Designing a minibinder for an HTH asnC-type domain-containing protein

The target is an HTH asnC-type domain-containing protein from the FCB group, possibly a single domain of it: MLDQKDHLLLKLLQDNSRISASEAGKELELSVPAASERIKKLLDGGYIKKFTVQLDSKKLGLDLTAFISVDSASSSHYKDIIVQSKKNNSVLECHSVTGEGSHLMKIRVQNSSKLESLLKEIQGWPGVVRTHTWVVLSTFKESIKLNIEMKD

The starting minibinder: QDIESQVRIVLDVIRRFRNLSDRMSLRLRLPDGSSLEITASDAAELSDDDDEIADIIREFARINQAAQQ

A model of the two together, with the target as the first chain:
């Protein structure tokens, strides 16, 4: 059960995940051990999935972002598609969606040559019948921050 | 982002579709709201510097750039 200080802590961490237990304690009016214990509770409870960093893909030479929709022969192949998507590090997201196709993936690669190779690989995954690709021209917003509102 | 670099990236992708099969398609949204589907067969019939496709991509990129301002 999350209280008001837990919600504030999650907000602080989403703004700066490198905030120390000491700094968090000052903001929450808690001792350092109490702030540290709350962070541990949020991790153990699964509210915080992991600490990581967000990288600038273009500065790192990953110039091409695309969405790829996969049409599968049957639902018996869905597990294989999911497993293969998890193994390929160019696949950033893989979703089961309503509508056309069975799965929608977000991918990021260096260039069109790498996209060609990736599409050939995906076409070889068990059960893949067709793929449809949308190349991203511009990304105007990309955020992992959640709008967390307190109950009551 | 530079509109001409966006155009070049998409044209390069279209060129790469020549090396794929017709089971793989590239989708483009046209300014009138309709969709264009490009397969390997479609890409094989385009010149390397197809001016019509380049103009379509450029127009779409310009529309989105203007909307951001």
């Amino acid at each position: 059960m999350l209280d008001q200080k837990d919600h504030l802590l999650l907000k602080l961490l989403q703004d700066n995940s490198r905030i120390s237990a000491s700094e968090a304690g000052k903001e929450l009016e808690l001792s350092v051990p109490a702030a540290s214990e709350r962070i541990k509770k949020l991790l153990d409870g699964g509210y915080i999935k992991k600490f990581t960093v967000q990288l600038d893909s273009k500065k790192l030479g990953l110039d091409l972002t695309a969405f790829i929709s996969v049409d599968s022969a049957s639902s018996s192949h869905y597990k294989d598609i999911i497993v293969q998507s998890k193994k390929n590090n160019s696949v950033l997201e893989c979703h089961s969606v309503t509508g056309e196709g069975s799965h929608l993936m977000k991918i990021r690669v260096q260039n069109s040559s790498k996209l060609e190779s990736l599409l050939k690989e995906i076409q070889g995954w068990p059960g893949v019948v067709r793929t449809h690709t949308w190349v991203v021209l511009s990304t105007f917003k990309e955020s992992i921050k959640l709008n967390i509102e307190m109950k009551d | 982002q530079d509109i001409e670099s966006q155009v070049r990236i998409v044209l390069d992708v279209i060129r790469r579709f020549r090396n794929l099969s017709d089971r793989m398609s590239l989708r483009l949204r046209l300014p009138d709201g309709s969709s264009l589907e490009i397969t390997a067969s479609d890409a094989a019939e385009l010149s390397d510097d197809d001016d019509e496709i380049a103009d379509i991509i450029r127009e779409f990129a310009r529309i989105n750039q203007a909307a951001q301002q």

All structures and binding effects here are computed rather than measured, and they may be mistaken.

1. What does R16H do? Arg16, in the binder's first helix, lies against the target's Ser112, Ser113 and Glu116 and forms a salt bridge with Glu116. Prediction: The substitution is neutral, and the starting design remains the incumbent. His16 touches the same residues and hydrogen-bonds to Ser112 and Glu116, which may make up for the lost salt bridge. Elsewhere, the binder's Ile57 reaches the target's Leu137.

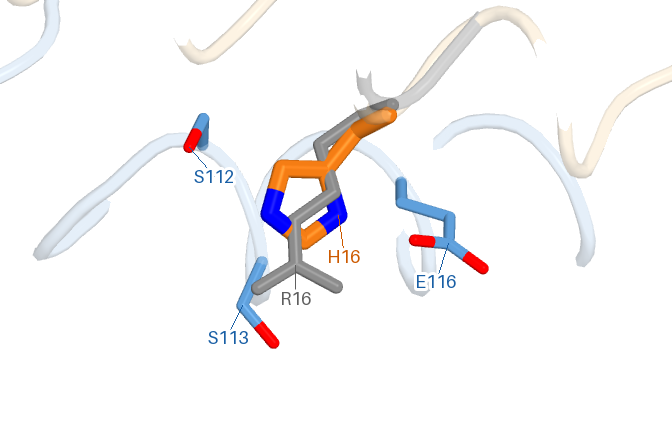
R16H beside the target's Ser112, Ser113 and Glu116, with the old side chain gray, the new one orange and target residues blue. Throughout, dashed lines are the polar contacts of just the one model drawn; the text goes by what most predictions agree on, which may be fewer bonds.

2. How does D22N fare? Asp22, in the loop after the binder's first helix, makes a backbone hydrogen bond to the target's Arg130. Prediction: Binding is about the same in the model, so the incumbent stays. Asn22 has no lasting contact with the target, which suggests that neither that bond nor the negative charge contributes much.

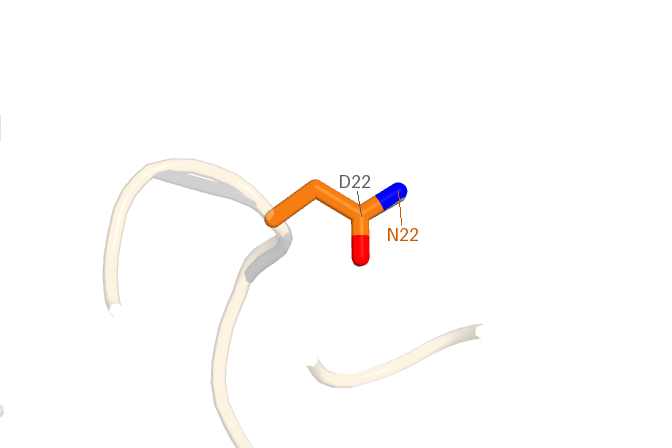
D22N, with no target residue near enough to be drawn.

3. What follows from V13N? Val13, in the binder's first helix, nestles against the target's Ser112, Leu115 and Val135. Prediction: The modelled interaction gets weaker, and the mutant is dropped. Asn13 touches and hydrogen-bonds to Ser112 but loses Leu115 and Val135, while the binder's Asn64 leaves the target's Phe140. A new hydrogen bond is probably poor payment for putting a polar amide in a greasy patch.

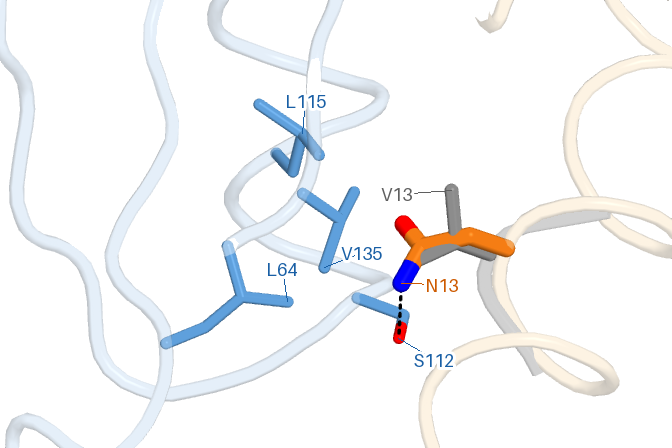
V13N among the target's Leu64, Ser112, Leu115 and Val135.

4. What is the effect of M24L? Met24, on the binder's first strand, rests on the target's Leu119 and Gln123. Prediction: Binding is much weaker in the model, and methionine stays. Leu24 touches the same residues, so the contacts do not explain the drop. Perhaps the slender, flexible methionine fits a space that branched leucine fills awkwardly.

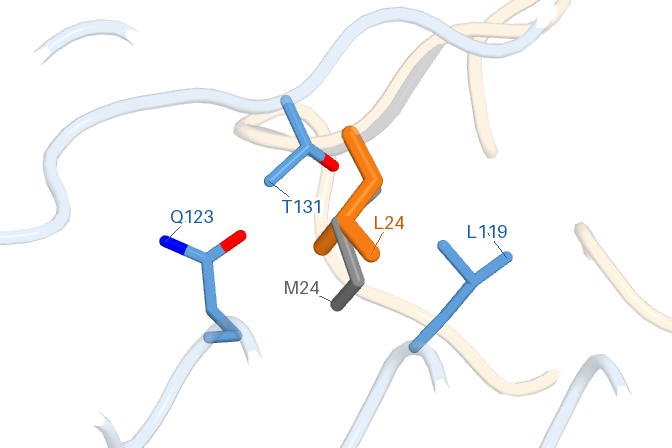
M24L with the target's Leu119, Gln123 and Thr131.

5. Does R27Y change anything? Arg27, on the same binder strand, lies against the target's His132 and Trp134, hydrogen-bonds to His132 and pairs backbone to backbone with Thr133. Prediction: The mutant is about as likely to bind, by the model, and is not adopted. Tyr27 keeps all these contacts, though the binder's Ser25 loses its hydrogen bond to His132. An aromatic ring seems to cover this surface as well as arginine does.

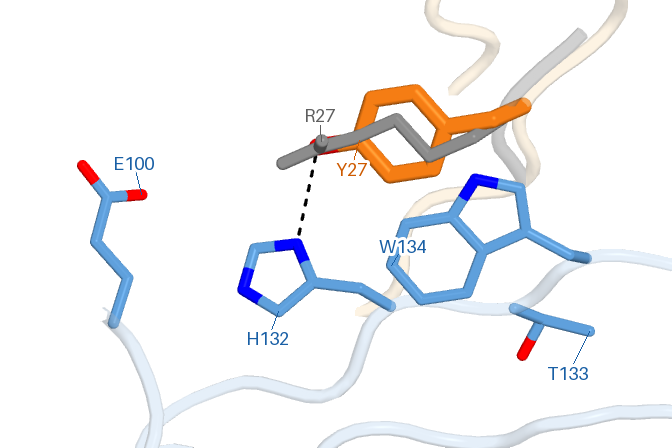
R27Y near the target's Glu100, His132, Thr133 and Trp134.

6. What comes of Q68E? Gln68, near the end of the binder's third helix, leans on the target's Phe140. Prediction: The modelled interaction hardly changes, and the incumbent stands. Glu68 still meets Phe140, and the binder's Arg23 gains a hydrogen bond to the backbone of the target's Val128. Glutamate and glutamine are alike in shape, which may matter more here than charge.

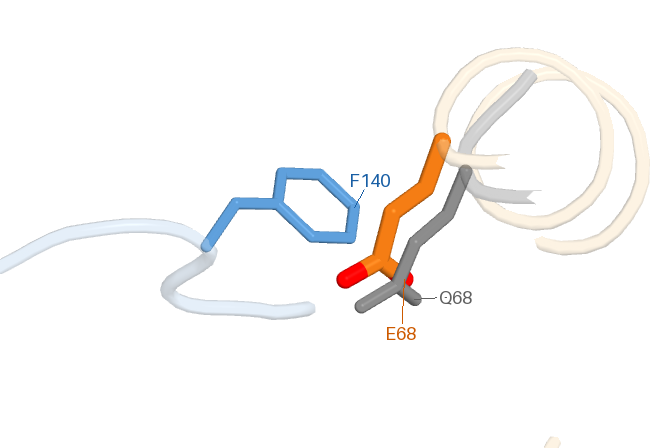
Q68E next to the target's Phe140.

7. What does N64D do? Asn64, a turn earlier in the binder's third helix, also touches the target's Phe140. Prediction: Binding is stronger in the model, and this mutant becomes the incumbent. Asp64 keeps Phe140 and now touches and hydrogen-bonds to the target's Ser138. A carboxylate is a good acceptor for a serine hydroxyl, which probably explains the gain, even though the binder's Gln6 and Phe60 no longer press against the target's Leu137.

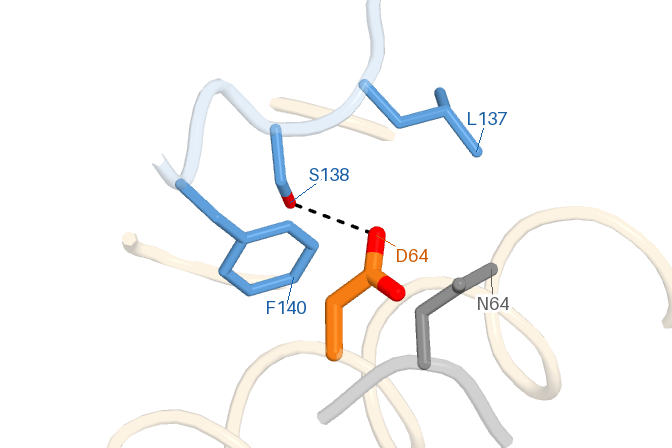
N64D with the target's Leu137, Ser138 and Phe140.

8. How does R16P fare? In the incumbent, the binder's Arg16 still covers the target's Ser112, Ser113 and Glu116, with a salt bridge to the last. Prediction: The substitution is strongly deleterious and is discarded. Pro16 touches only Glu116. The binder's Asn19 stops resting on Glu116 and its Asp64 loses Ser138, although its Gln6 gains a hydrogen bond to Ser138 and its Asp12 a backbone bond to Ser112. Since histidine was tolerated, the lost charge is an unlikely explanation. Proline lacks a backbone NH and probably distorts the helix, and it cannot supply histidine's hydrogen bonds.

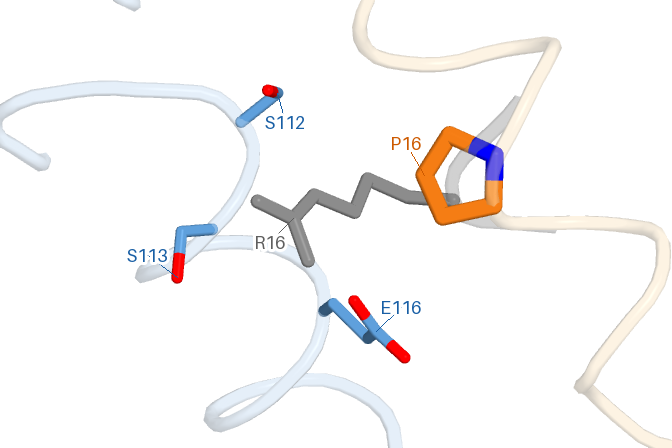
R16P beside the target's Ser112, Ser113 and Glu116.

9. What is the effect of R15K? Arg15, in the binder's first helix, makes no sustained contact with the target. Prediction: Binding is essentially unchanged in the model, and Arg15 stays. Lys15 does not engage the target either. Exchanging one long, positive side chain for another away from the interface probably leaves both helix and binding surface undisturbed.

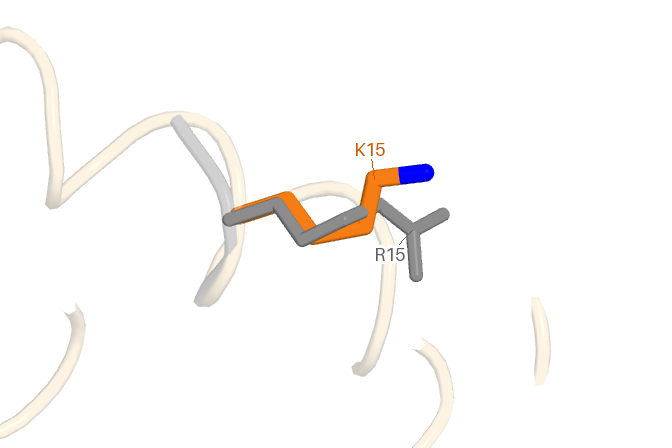
R15K, with no target residue within drawing range.

10. What follows from S5A? Ser5, early in the binder's first helix, has no persistent partner on the target. Prediction: The effect is neutral, leaving the incumbent in place. Ala5 also stays clear of the target. Alanine generally favors helices more than serine does, but any such benefit does not show in predicted binding.

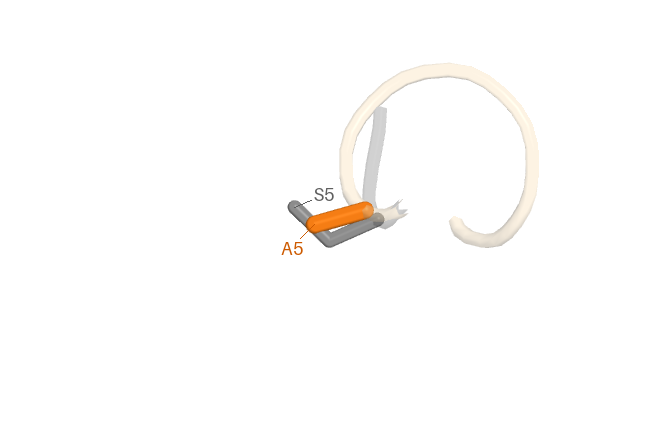
S5A, with no target residue close enough to appear.

11. Does R23M change anything? Arg23, in the loop before the binder's first strand, touches the target's Gln123 and shares a backbone hydrogen bond with Thr131. Prediction: The modelled interaction holds level, and the substitution is not kept. Met23 trades Gln123 for the target's Arg130 and preserves the bond to Thr131. That main-chain link may matter more than the side chain's charge.

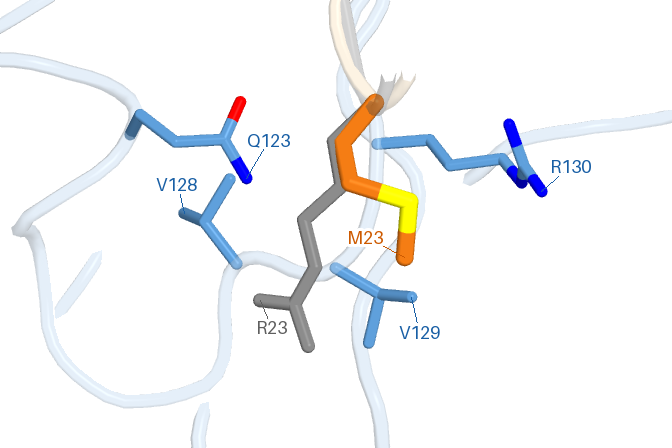
R23M near the target's Gln123, Val128, Val129 and Arg130.

12. What comes of Q6K? In the incumbent, Gln6 of the binder's first helix hydrogen-bonds to the backbone of the target's Leu137. Prediction: The mutant is more likely to bind, by the model, and takes over as the incumbent, carrying N64D with it. Lys6 keeps that bond, lies along Leu137 and hydrogen-bonds to the target's Ser138, restoring contacts that glutamine made in the starting design. Lysine's hydrocarbon stem plausibly suits the leucine, while its amino group can donate to nearby oxygens.

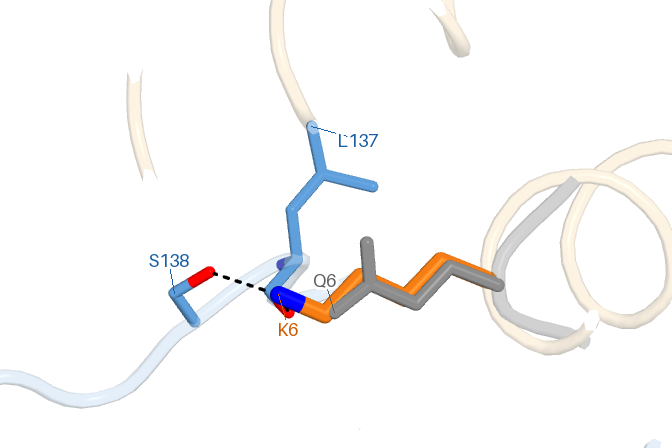
Q6K with the target's Leu137 and Ser138.

13. What does L26N do? Leu26 sits against the target's Thr133, between binder residues whose backbones pair with the target's strand. Prediction: The mutant is far less likely to bind, by the model, and is rejected. It cannot be placed on the target with confidence, so its contacts are unknown. Leucine may supply nonpolar bulk that supports the strand pairing or the binder's own fold, which a polar amide would not.

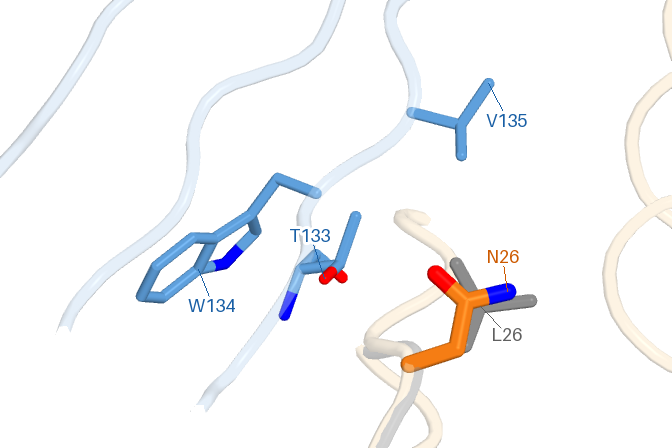
L26N with the target's Thr133, Trp134 and Val135.

14. How does I9L fare? Ile9, in the binder's first helix, contacts the target's Leu64. Prediction: Binding is neither stronger nor weaker in the model, so isoleucine remains. Leu9 makes the same contact. This spot appears to accept either branching pattern in a hydrophobic side chain of this size.

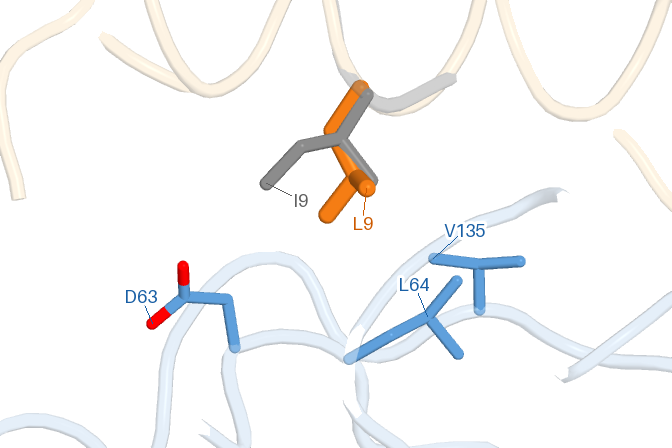
I9L near the target's Asp63, Leu64 and Val135.

15. What is the effect of L26D? The binder's Leu26, on its first strand, still rests against the target's Thr133. Prediction: The substitution sharply diminishes modelled binding, and the incumbent stays. Again the model finds no reliable arrangement for the complex. Uncharged asparagine also fared badly, so charge alone is unlikely to be the cause. Both replacements remove a hydrophobic side chain, and both are poor strand formers.

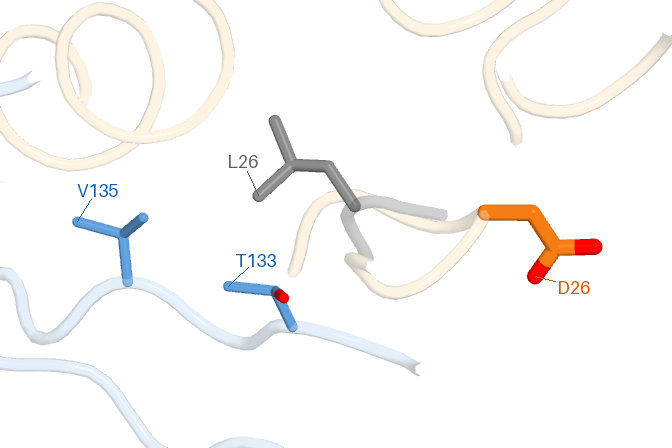
L26D laid onto the earlier design's pose, with the target's Thr133 and Val135.

16. What follows from L20V? Leu20, in the loop after the binder's first helix, lies across the target's Leu119 and Lys120. Prediction: Binding is weaker in the model, and leucine is retained. Val20 only grazes the target's Glu116, Leu119, Lys120 and Gln123, probably because it is too short. Nearby, the binder's Phe17 reaches Thr133, its Met24 reaches Thr131, and its Arg23 shifts from Gln123 to Val129, apparently without making up the loss.

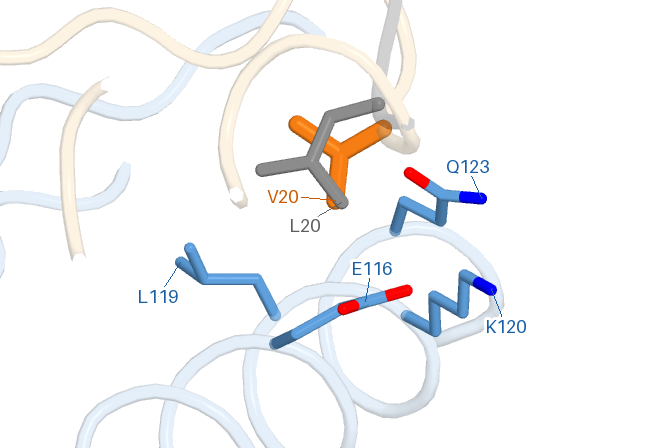
L20V facing the target's Glu116, Leu119, Lys120 and Gln123.

The best design overall is Q6K+N64D, with much stronger predicted binding than the starting design and a confidently modelled interface: QDIESKVRIVLDVIRRFRNLSDRMSLRLRLPDGSSLEITASDAAELSDDDDEIADIIREFARIDQAAQQ

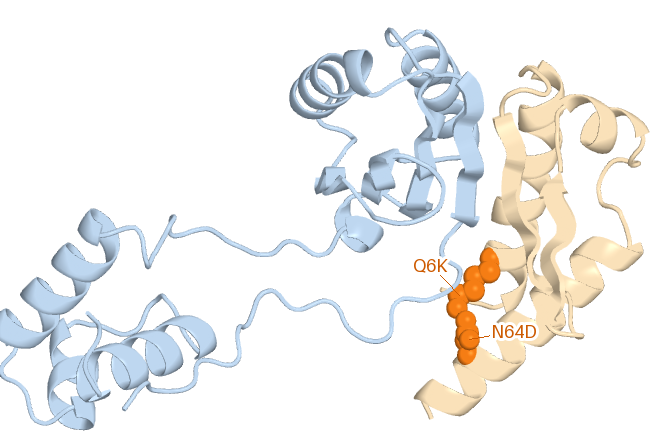
The whole final complex, with the target pale blue, the binder pale orange and the side chains that differ from the start as orange spheres.

What does this target want from a binder? The predictions favor a strand paired with the target's Thr131 and Thr133 through the backbone of binder residues 23, 25 and 27, with hydrophobic side chains alongside. The binder's Val13 covers the target's Leu115 and Val135, its Phe17, Leu20 and Met24 gather around Leu119, and its Leu26 meets Thr133. Shape seems to count as well as greasiness, since leucine is favored over valine at 20 and methionine over leucine at 24, while 9 accepts isoleucine or leucine.

At the target's loop from Leu137 to Phe140, the predictions favor polar partners for Ser138: lysine at binder position 6 and aspartate at 64. Opposite the target's Glu116, arginine or histidine serves at binder position 16. The substitutions tried at binder positions 5, 15, 22, 23, 27 and 68 make little predicted difference. The model argues against asparagine at 13, asparagine or aspartate at 26, and proline within the first helix at 16.